How does a protein grip a surface where grease and charge sit side by side? That was the chemical problem posed by a DUF6514 family protein from Eubacteriales. Its leucines and isoleucines offered something to bury, but the arginines and aspartates among them would need water or a polar partner. The binder was a nanobody, numbered here sequentially along its chain, as is the target. All structures and effects on binding came from computation, and none from experiment.

The target sequence was: MIRYRAEKRTFQAENATPYESYCLSCERNGTLILQIADLSFSGPSVEQLAEQCNRLGLSPLHLRDVAEDFLAQGLSDGTPL

The starting nanobody was: QVQLVESGGGSVQAGGSLRLSCAASGNTDSIDDMGWFRQGPGKEREGVASIDIDDGSTYYTDSVKGRFTISQDNAKNTIYLQMNSLKPEDTAMYFCAGMVYDPGPGNYDNAETYWGRGTQVTVSS

Computed backbone of the complex, before any changes:
């Protein structure tokens, strides 16, 4: 069973201040199989995207295309569709 | 390694039907999902349909729902795309894709996607 969820992670480049950002995680039978990391600082936006992916029954084959569309349309800043 | 070979493309009049096939070979027991993408003239590649090999769950993009049907024959390691009510807008190179998941500790990108060479579908008015 494929499930999508928003996940907050801490990121840090060498010699930089750590920061938090939200990722879109894809799980199959409870096992993480893919993640689009560092997708948005807006938790609600990534949560909304995850809910949409679950409602559509999105296949992991299309996950990267969906994430690219999300970024290209400015949805990463919390703007509703 | 996995190889994917598409067939069944061709030319058809609008309103017609075609059936695409994609045969998988190599390490096929490891394939978890298979599907179809297409790329029309001057356009980016887009997803069309996919099927979970284990449980048969399907996904369709909105533009093909009700017209296209994805199916599988596991004995032949083959998926099909039945395309009905074809429109000129469906003209594209159609690519088969397969995804293999290999989860490991601390790894966030555990999937590999394999692509076929594509088969041309042309729908004329």

The starting design had no reliably modelled binding position. Each variant was built on, and compared with, the best design so far, which we will call the template.

With D109S, in CDR3, predicted binding was weaker. The mutation removed a negative charge, but neither version settled convincingly on the target, so no contact could explain the difference.

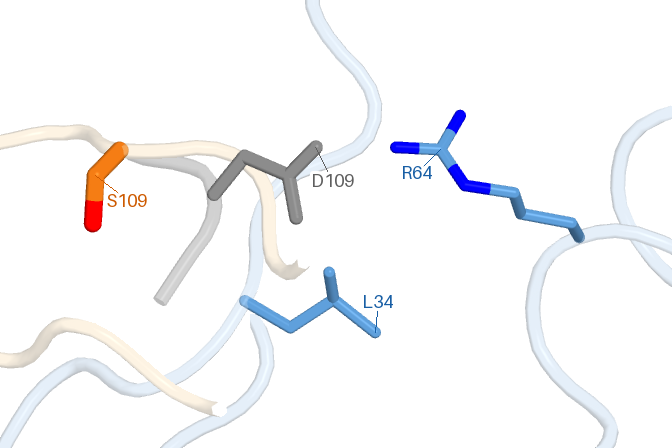
D109S near target L34 and R64, with the old side chain gray, the new one orange and target residues blue. Each close-up shows one of several predicted models, with close polar atoms joined by dashes; only those that persist from model to model count as bonds in the text.

D33Y+Y101I sent computed binding sharply up. A defined complex emerged, with the binder's Y33, in CDR1, lying against target P60 and its I101, in CDR3, against target I33. Aromatic rings stack well on proline, and isoleucines nest together, so both contacts made chemical sense, though their contributions could not be separated. This became the template.

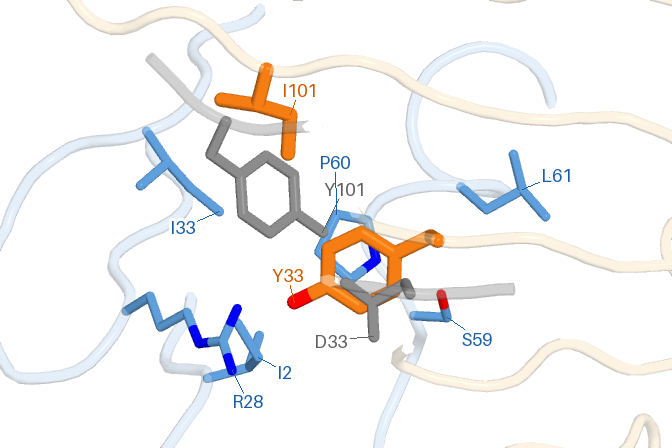
D33Y+Y101I with target I33, P60 and their neighbors.

M99W was predicted to destabilize the complex severely. The CDR3 methionine had rested on target P60 and L61, and with tryptophan the binder had no dependable placement. A rigid double ring was probably too large for the space that a flexible chain had filled.

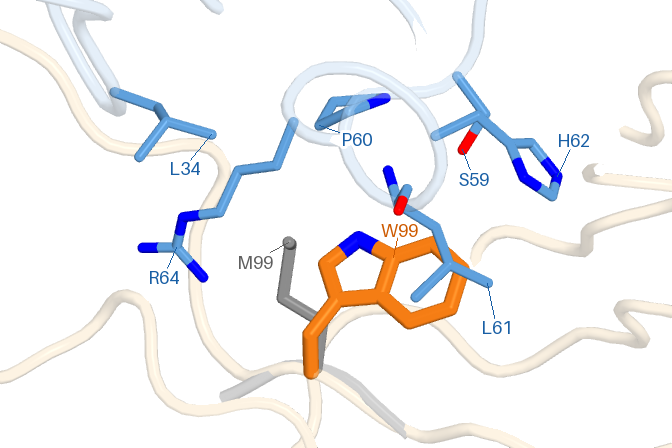
M99W laid onto the earlier pose, near target P60 and L61.

S50Y+T113W ranked far lower. S50, in CDR2, had hydrogen-bonded to target S59 while fitting against L61 and H62, whereas T113, in CDR3, had only grazed L61 and R64. The defined complex vanished. Crowding at the snug serine site was plausible, but either large ring could have contributed.

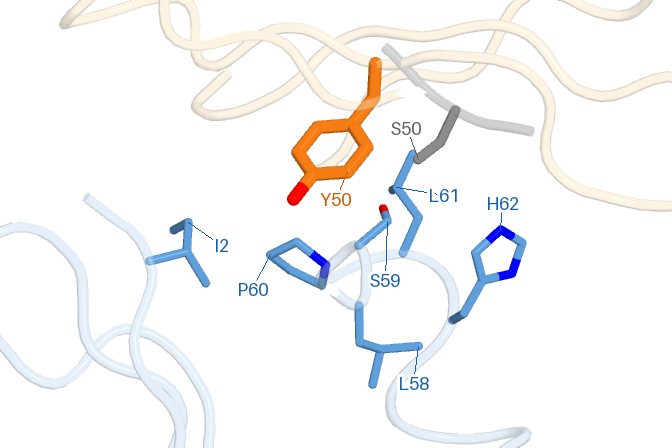
S50Y beside target S59, L61 and H62.

For Y59Q, computed binding went down. This CDR2 tyrosine had spread across target G57, L58, S59 and H62. Glutamine offered a hydrogen bond to H62 instead, and the binder's framework F37 lost contact with target D65. One polar link apparently could not replace a broad ring surface.

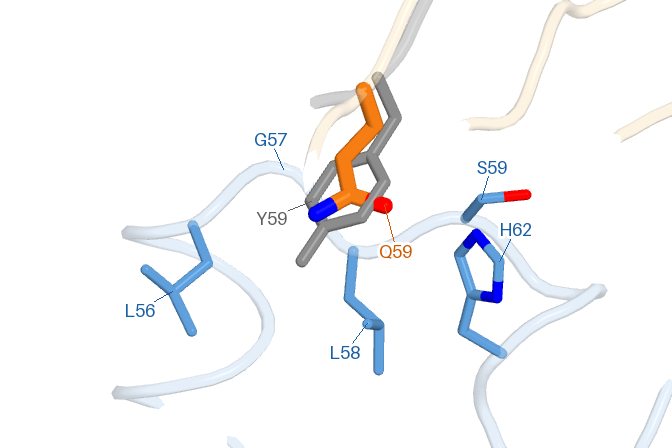
Y59Q with target G57, L58, S59 and H62.

M99W+A111I greatly underperformed in silico. With no credible docking left, both the contact of M99 with target P60 and L61 and the backbone hydrogen bond from A111, in CDR3, to target R64 were gone. Tryptophan alone had already done as much, so we learned little about isoleucine.

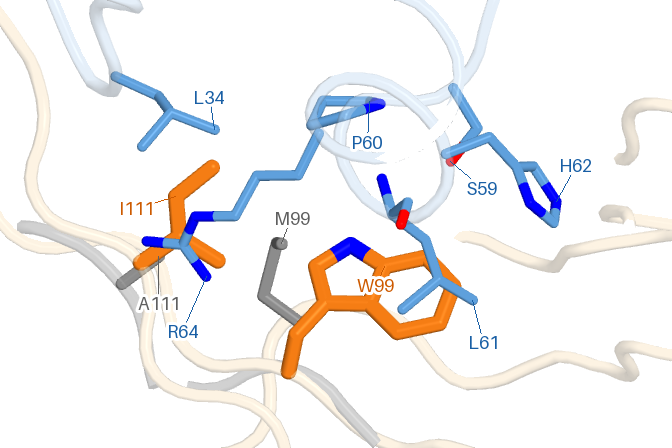
M99W+A111I laid onto the earlier pose, near target P60, L61 and R64.

Y33K made predicted binding much weaker. The ring covering target P60 gave way to a flexible, charged chain, and the binder's position became uncertain. Proline has no charge to reward a lysine, and this single mutation suggested that the tyrosine was an anchor.

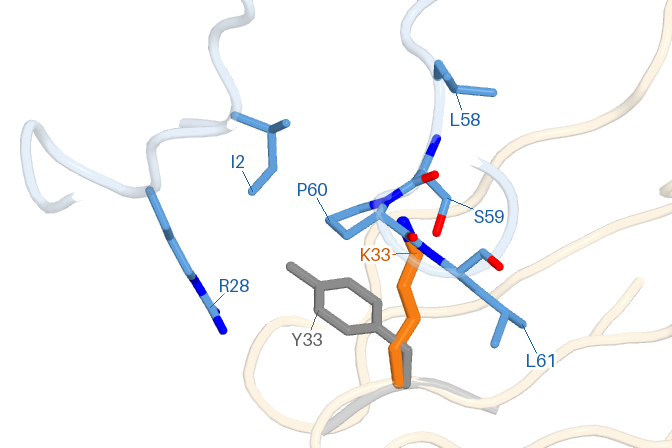
Y33K laid onto the earlier pose, near target P60.

I101V+N110L ranked lower. Valine, one carbon shorter, only brushed target I33, where isoleucine had sat firmly. At CDR3 position 110, faint contacts with target I33 and L34 became equally faint ones with L34 and R64. Thinner packing at 101 was a reasonable explanation, though it was not tested alone.

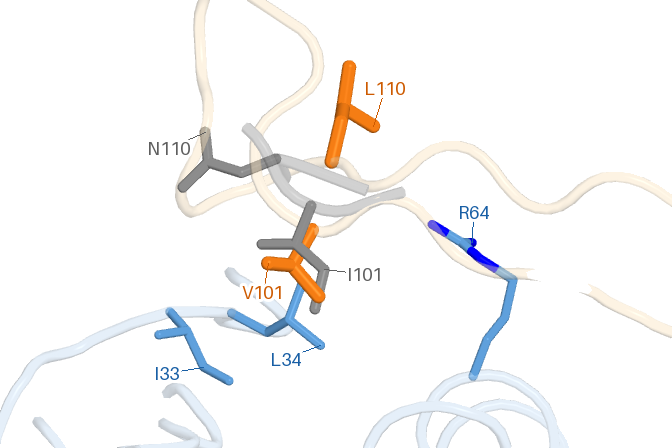
I101V+N110L near target I33, L34 and R64, with the old binder laid onto the new pose.

With S50F, computed binding fell steeply, and no clear binding mode remained. Phenylalanine could not keep the serine's hydrogen bond to target S59, and it probably collided with L61 and H62. A ring at this position was enough by itself to disrupt the modelled complex.

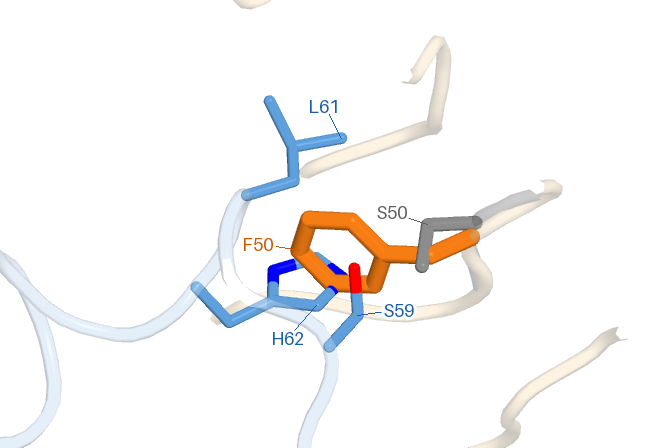
S50F laid onto the earlier pose, beside target S59, L61 and H62.

Y33L+S50D was predicted to destabilize the complex greatly. It removed the ring from target P60 and put a charge where serine had met S59, L61 and H62, leaving no trustworthy arrangement. Lost stacking or the cost of burying a carboxylate could each have been responsible.

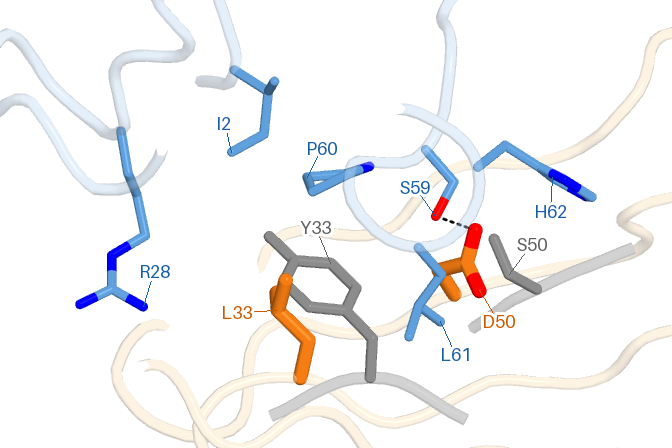
Y33L+S50D with target S59, P60, L61 and H62.

T113Y outperformed the template in silico. Threonine had skimmed target L61 and R64, and tyrosine extended that light contact to P60. Elsewhere, the binder's M99 reached target L34, while its D109 lost a salt bridge to R64. These mixed changes did not clearly explain the gain, but the tyrosine was carried forward.

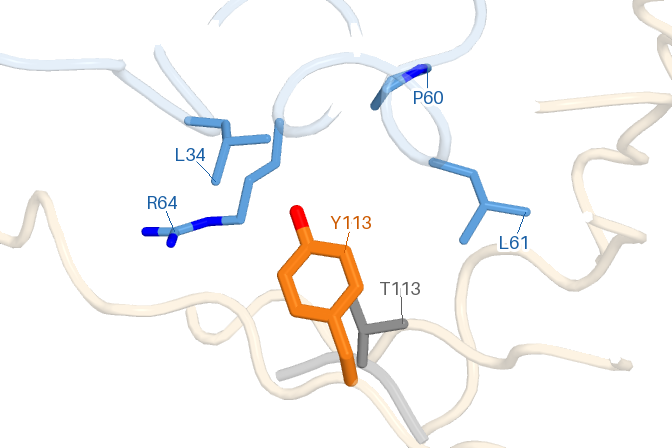
T113Y near target P60, L61 and R64.

Predicted binding was far weaker for Y59N+A111V. Y59 had covered target G57 through S59 and H62, while A111 by now just grazed L34, and the variant found no secure placement. Losing the broad ring echoed the glutamine result, although the branched valine might also have interfered.

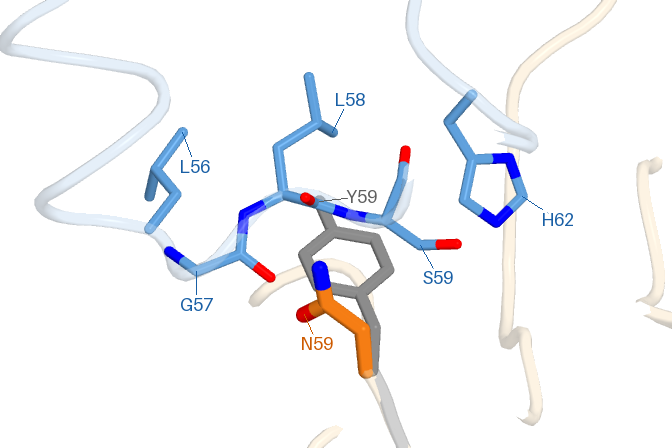
Y59N laid onto the earlier pose, near target G57, L58, S59 and H62.

M99L+G106V raised computed binding. Leucine kept the contacts with target P60 and L61 but gave up L34. In CDR3, where glycine had made no lasting contact, valine lay across target L32, I33 and L34. The binder's N110 also gained a hydrogen bond to the backbone of I33, while its Y108 left target Q35. The added nonpolar contact plausibly helped, though neither mutation was isolated, and both entered the template.

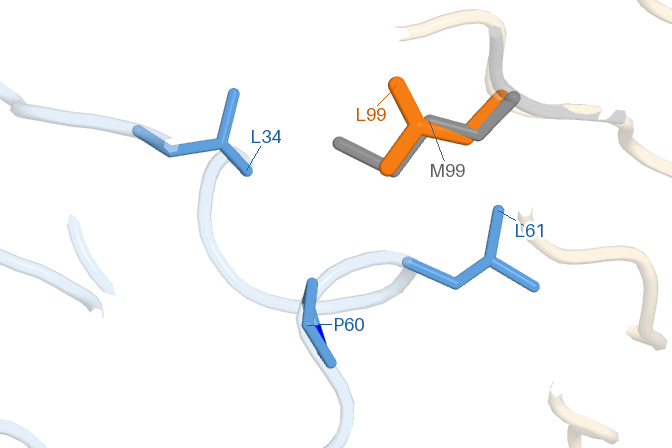
M99L with target L34, P60 and L61.

D102G+N107Y left predicted binding essentially unchanged. CDR3 position 102 stayed clear of the target either way. N107 had lightly met target R9 and Q35, whereas tyrosine leaned on R9, L32 and Q35 and hydrogen-bonded to E7. Why this richer interface brought no net gain was unclear, and the template stayed.

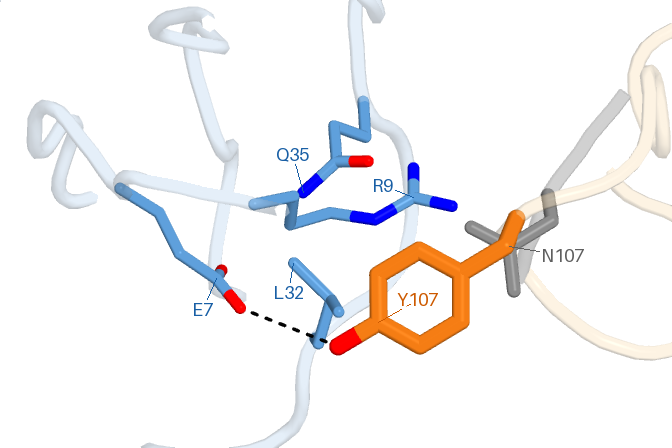
N107Y among target E7, R9, L32 and Q35.

I101F+N107E underperformed in silico. Phenylalanine met target I33 and L34, just as isoleucine now did, while glutamate lost the slight contacts with R9 and Q35. The binder's D54 gained a salt bridge to target R28. A flat ring may have fitted less well, but the contacts did not settle the cause.

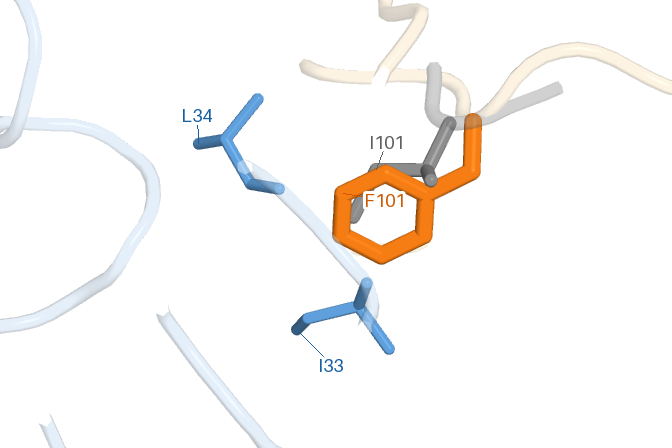
I101F against target I33 and L34.

P105S ranked about level with the template. This CDR3 proline had no persistent partner, and serine merely brushed target I33. The binder's V106 and Y108 formed backbone hydrogen bonds with target Q35, while N110 lost its bond to I33. The loop seemed to trade comparable interactions, and the mutation was not kept.

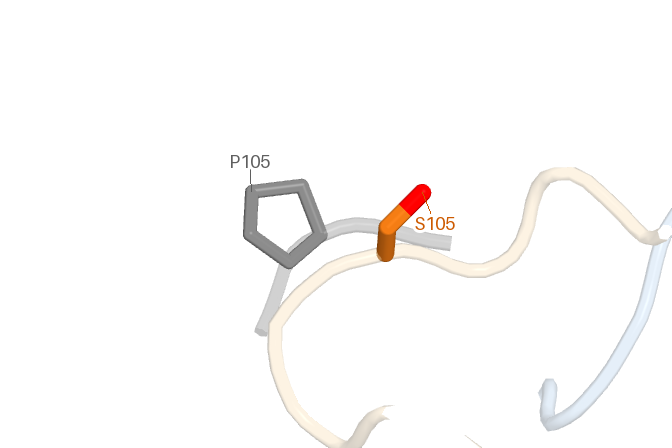
P105S, with no target residue close enough to be drawn.

Under Y33F+Y59L, computed binding dropped a long way. Phenylalanine still covered target P60, but leucine reached only G57 and S59, abandoning L58 and H62. New contacts from binder D54 to target R28 and from A97 to L61 did not compensate. Reduced coverage fitted the other substitutions at 59, although the missing hydroxyl at 33 could also have mattered.

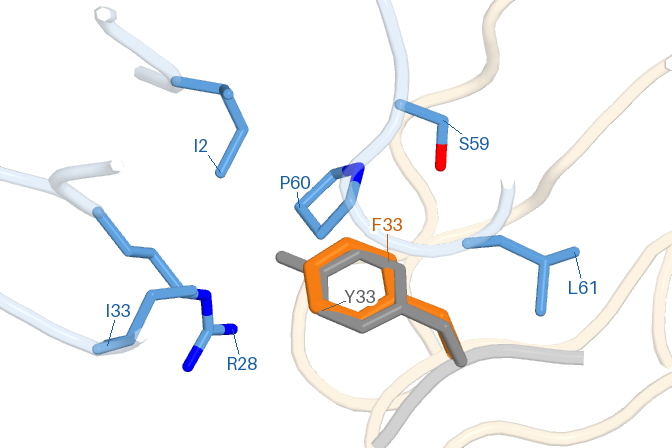
Y33F with target P60 and its neighbors.

I101E+Y113T ranked far lower. Glutamate kept contact with target I33 and formed a salt bridge to R28, but lost L34. Threonine fell short of R64, against which the tyrosine had by then settled. The binder's D54 also paired with R28 and S50 met H62, while D55 lost R28 and N110 lost its bond to I33. The new charge pairs apparently could not repay the lost interactions, and the reversion at 113 undid an earlier gain.

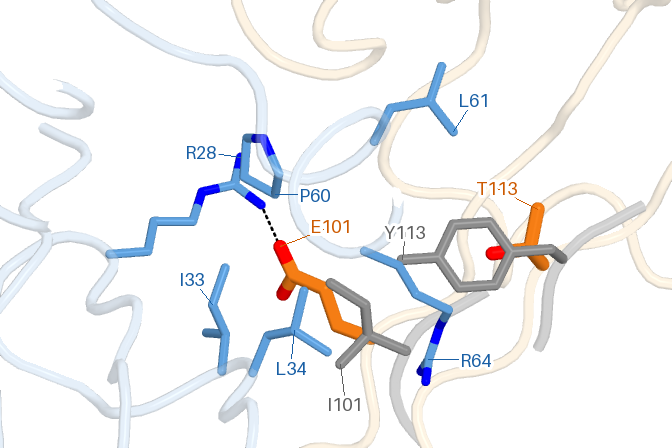
I101E+Y113T with target R28, I33, L34 and R64.

The best design overall therefore carried D33Y+M99L+Y101I+G106V+T113Y. Its predicted binding was far stronger than that of the start, and its interface was modelled with confidence.

Its sequence was: QVQLVESGGGSVQAGGSLRLSCAASGNTDSIDYMGWFRQGPGKEREGVASIDIDDGSTYYTDSVKGRFTISQDNAKNTIYLQMNSLKPEDTAMYFCAGLVIDPGPVNYDNAEYYWGRGTQVTVSS

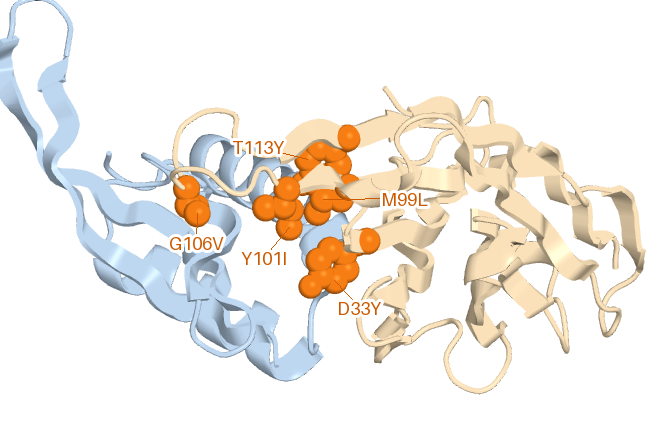
The final complex, with the target pale blue, the binder pale orange and side chains that differ from the start as orange spheres.

So what did this target want? The predictions favored coverage of two neighboring patches. Around target G57 to H62, that meant a tyrosine at binder position 33 on P60, a broad tyrosine at 59, a small serine at 50 bonded to S59, and leucine or methionine at 99, with framework F37 against L61 and H62. On the strand from target L32 to L34, they favored branched nonpolar side chains, I101 and V106, supported by the hydrogen bond from N110.

Around these patches, the favored design laid Y113 against target R64, paired D52 and D55 with R28, and paired R45 with D65. It also left like charges close together, binder E44 near target D69 and R45 near R64, which no variant tested.

The predictions argued against large rings at 50 and 99, a charge at 33, and smaller side chains at 59. Less directly, they discouraged replacing I101. Extra hydrogen bonds and salt bridges did not rescue variants that gave up close packing.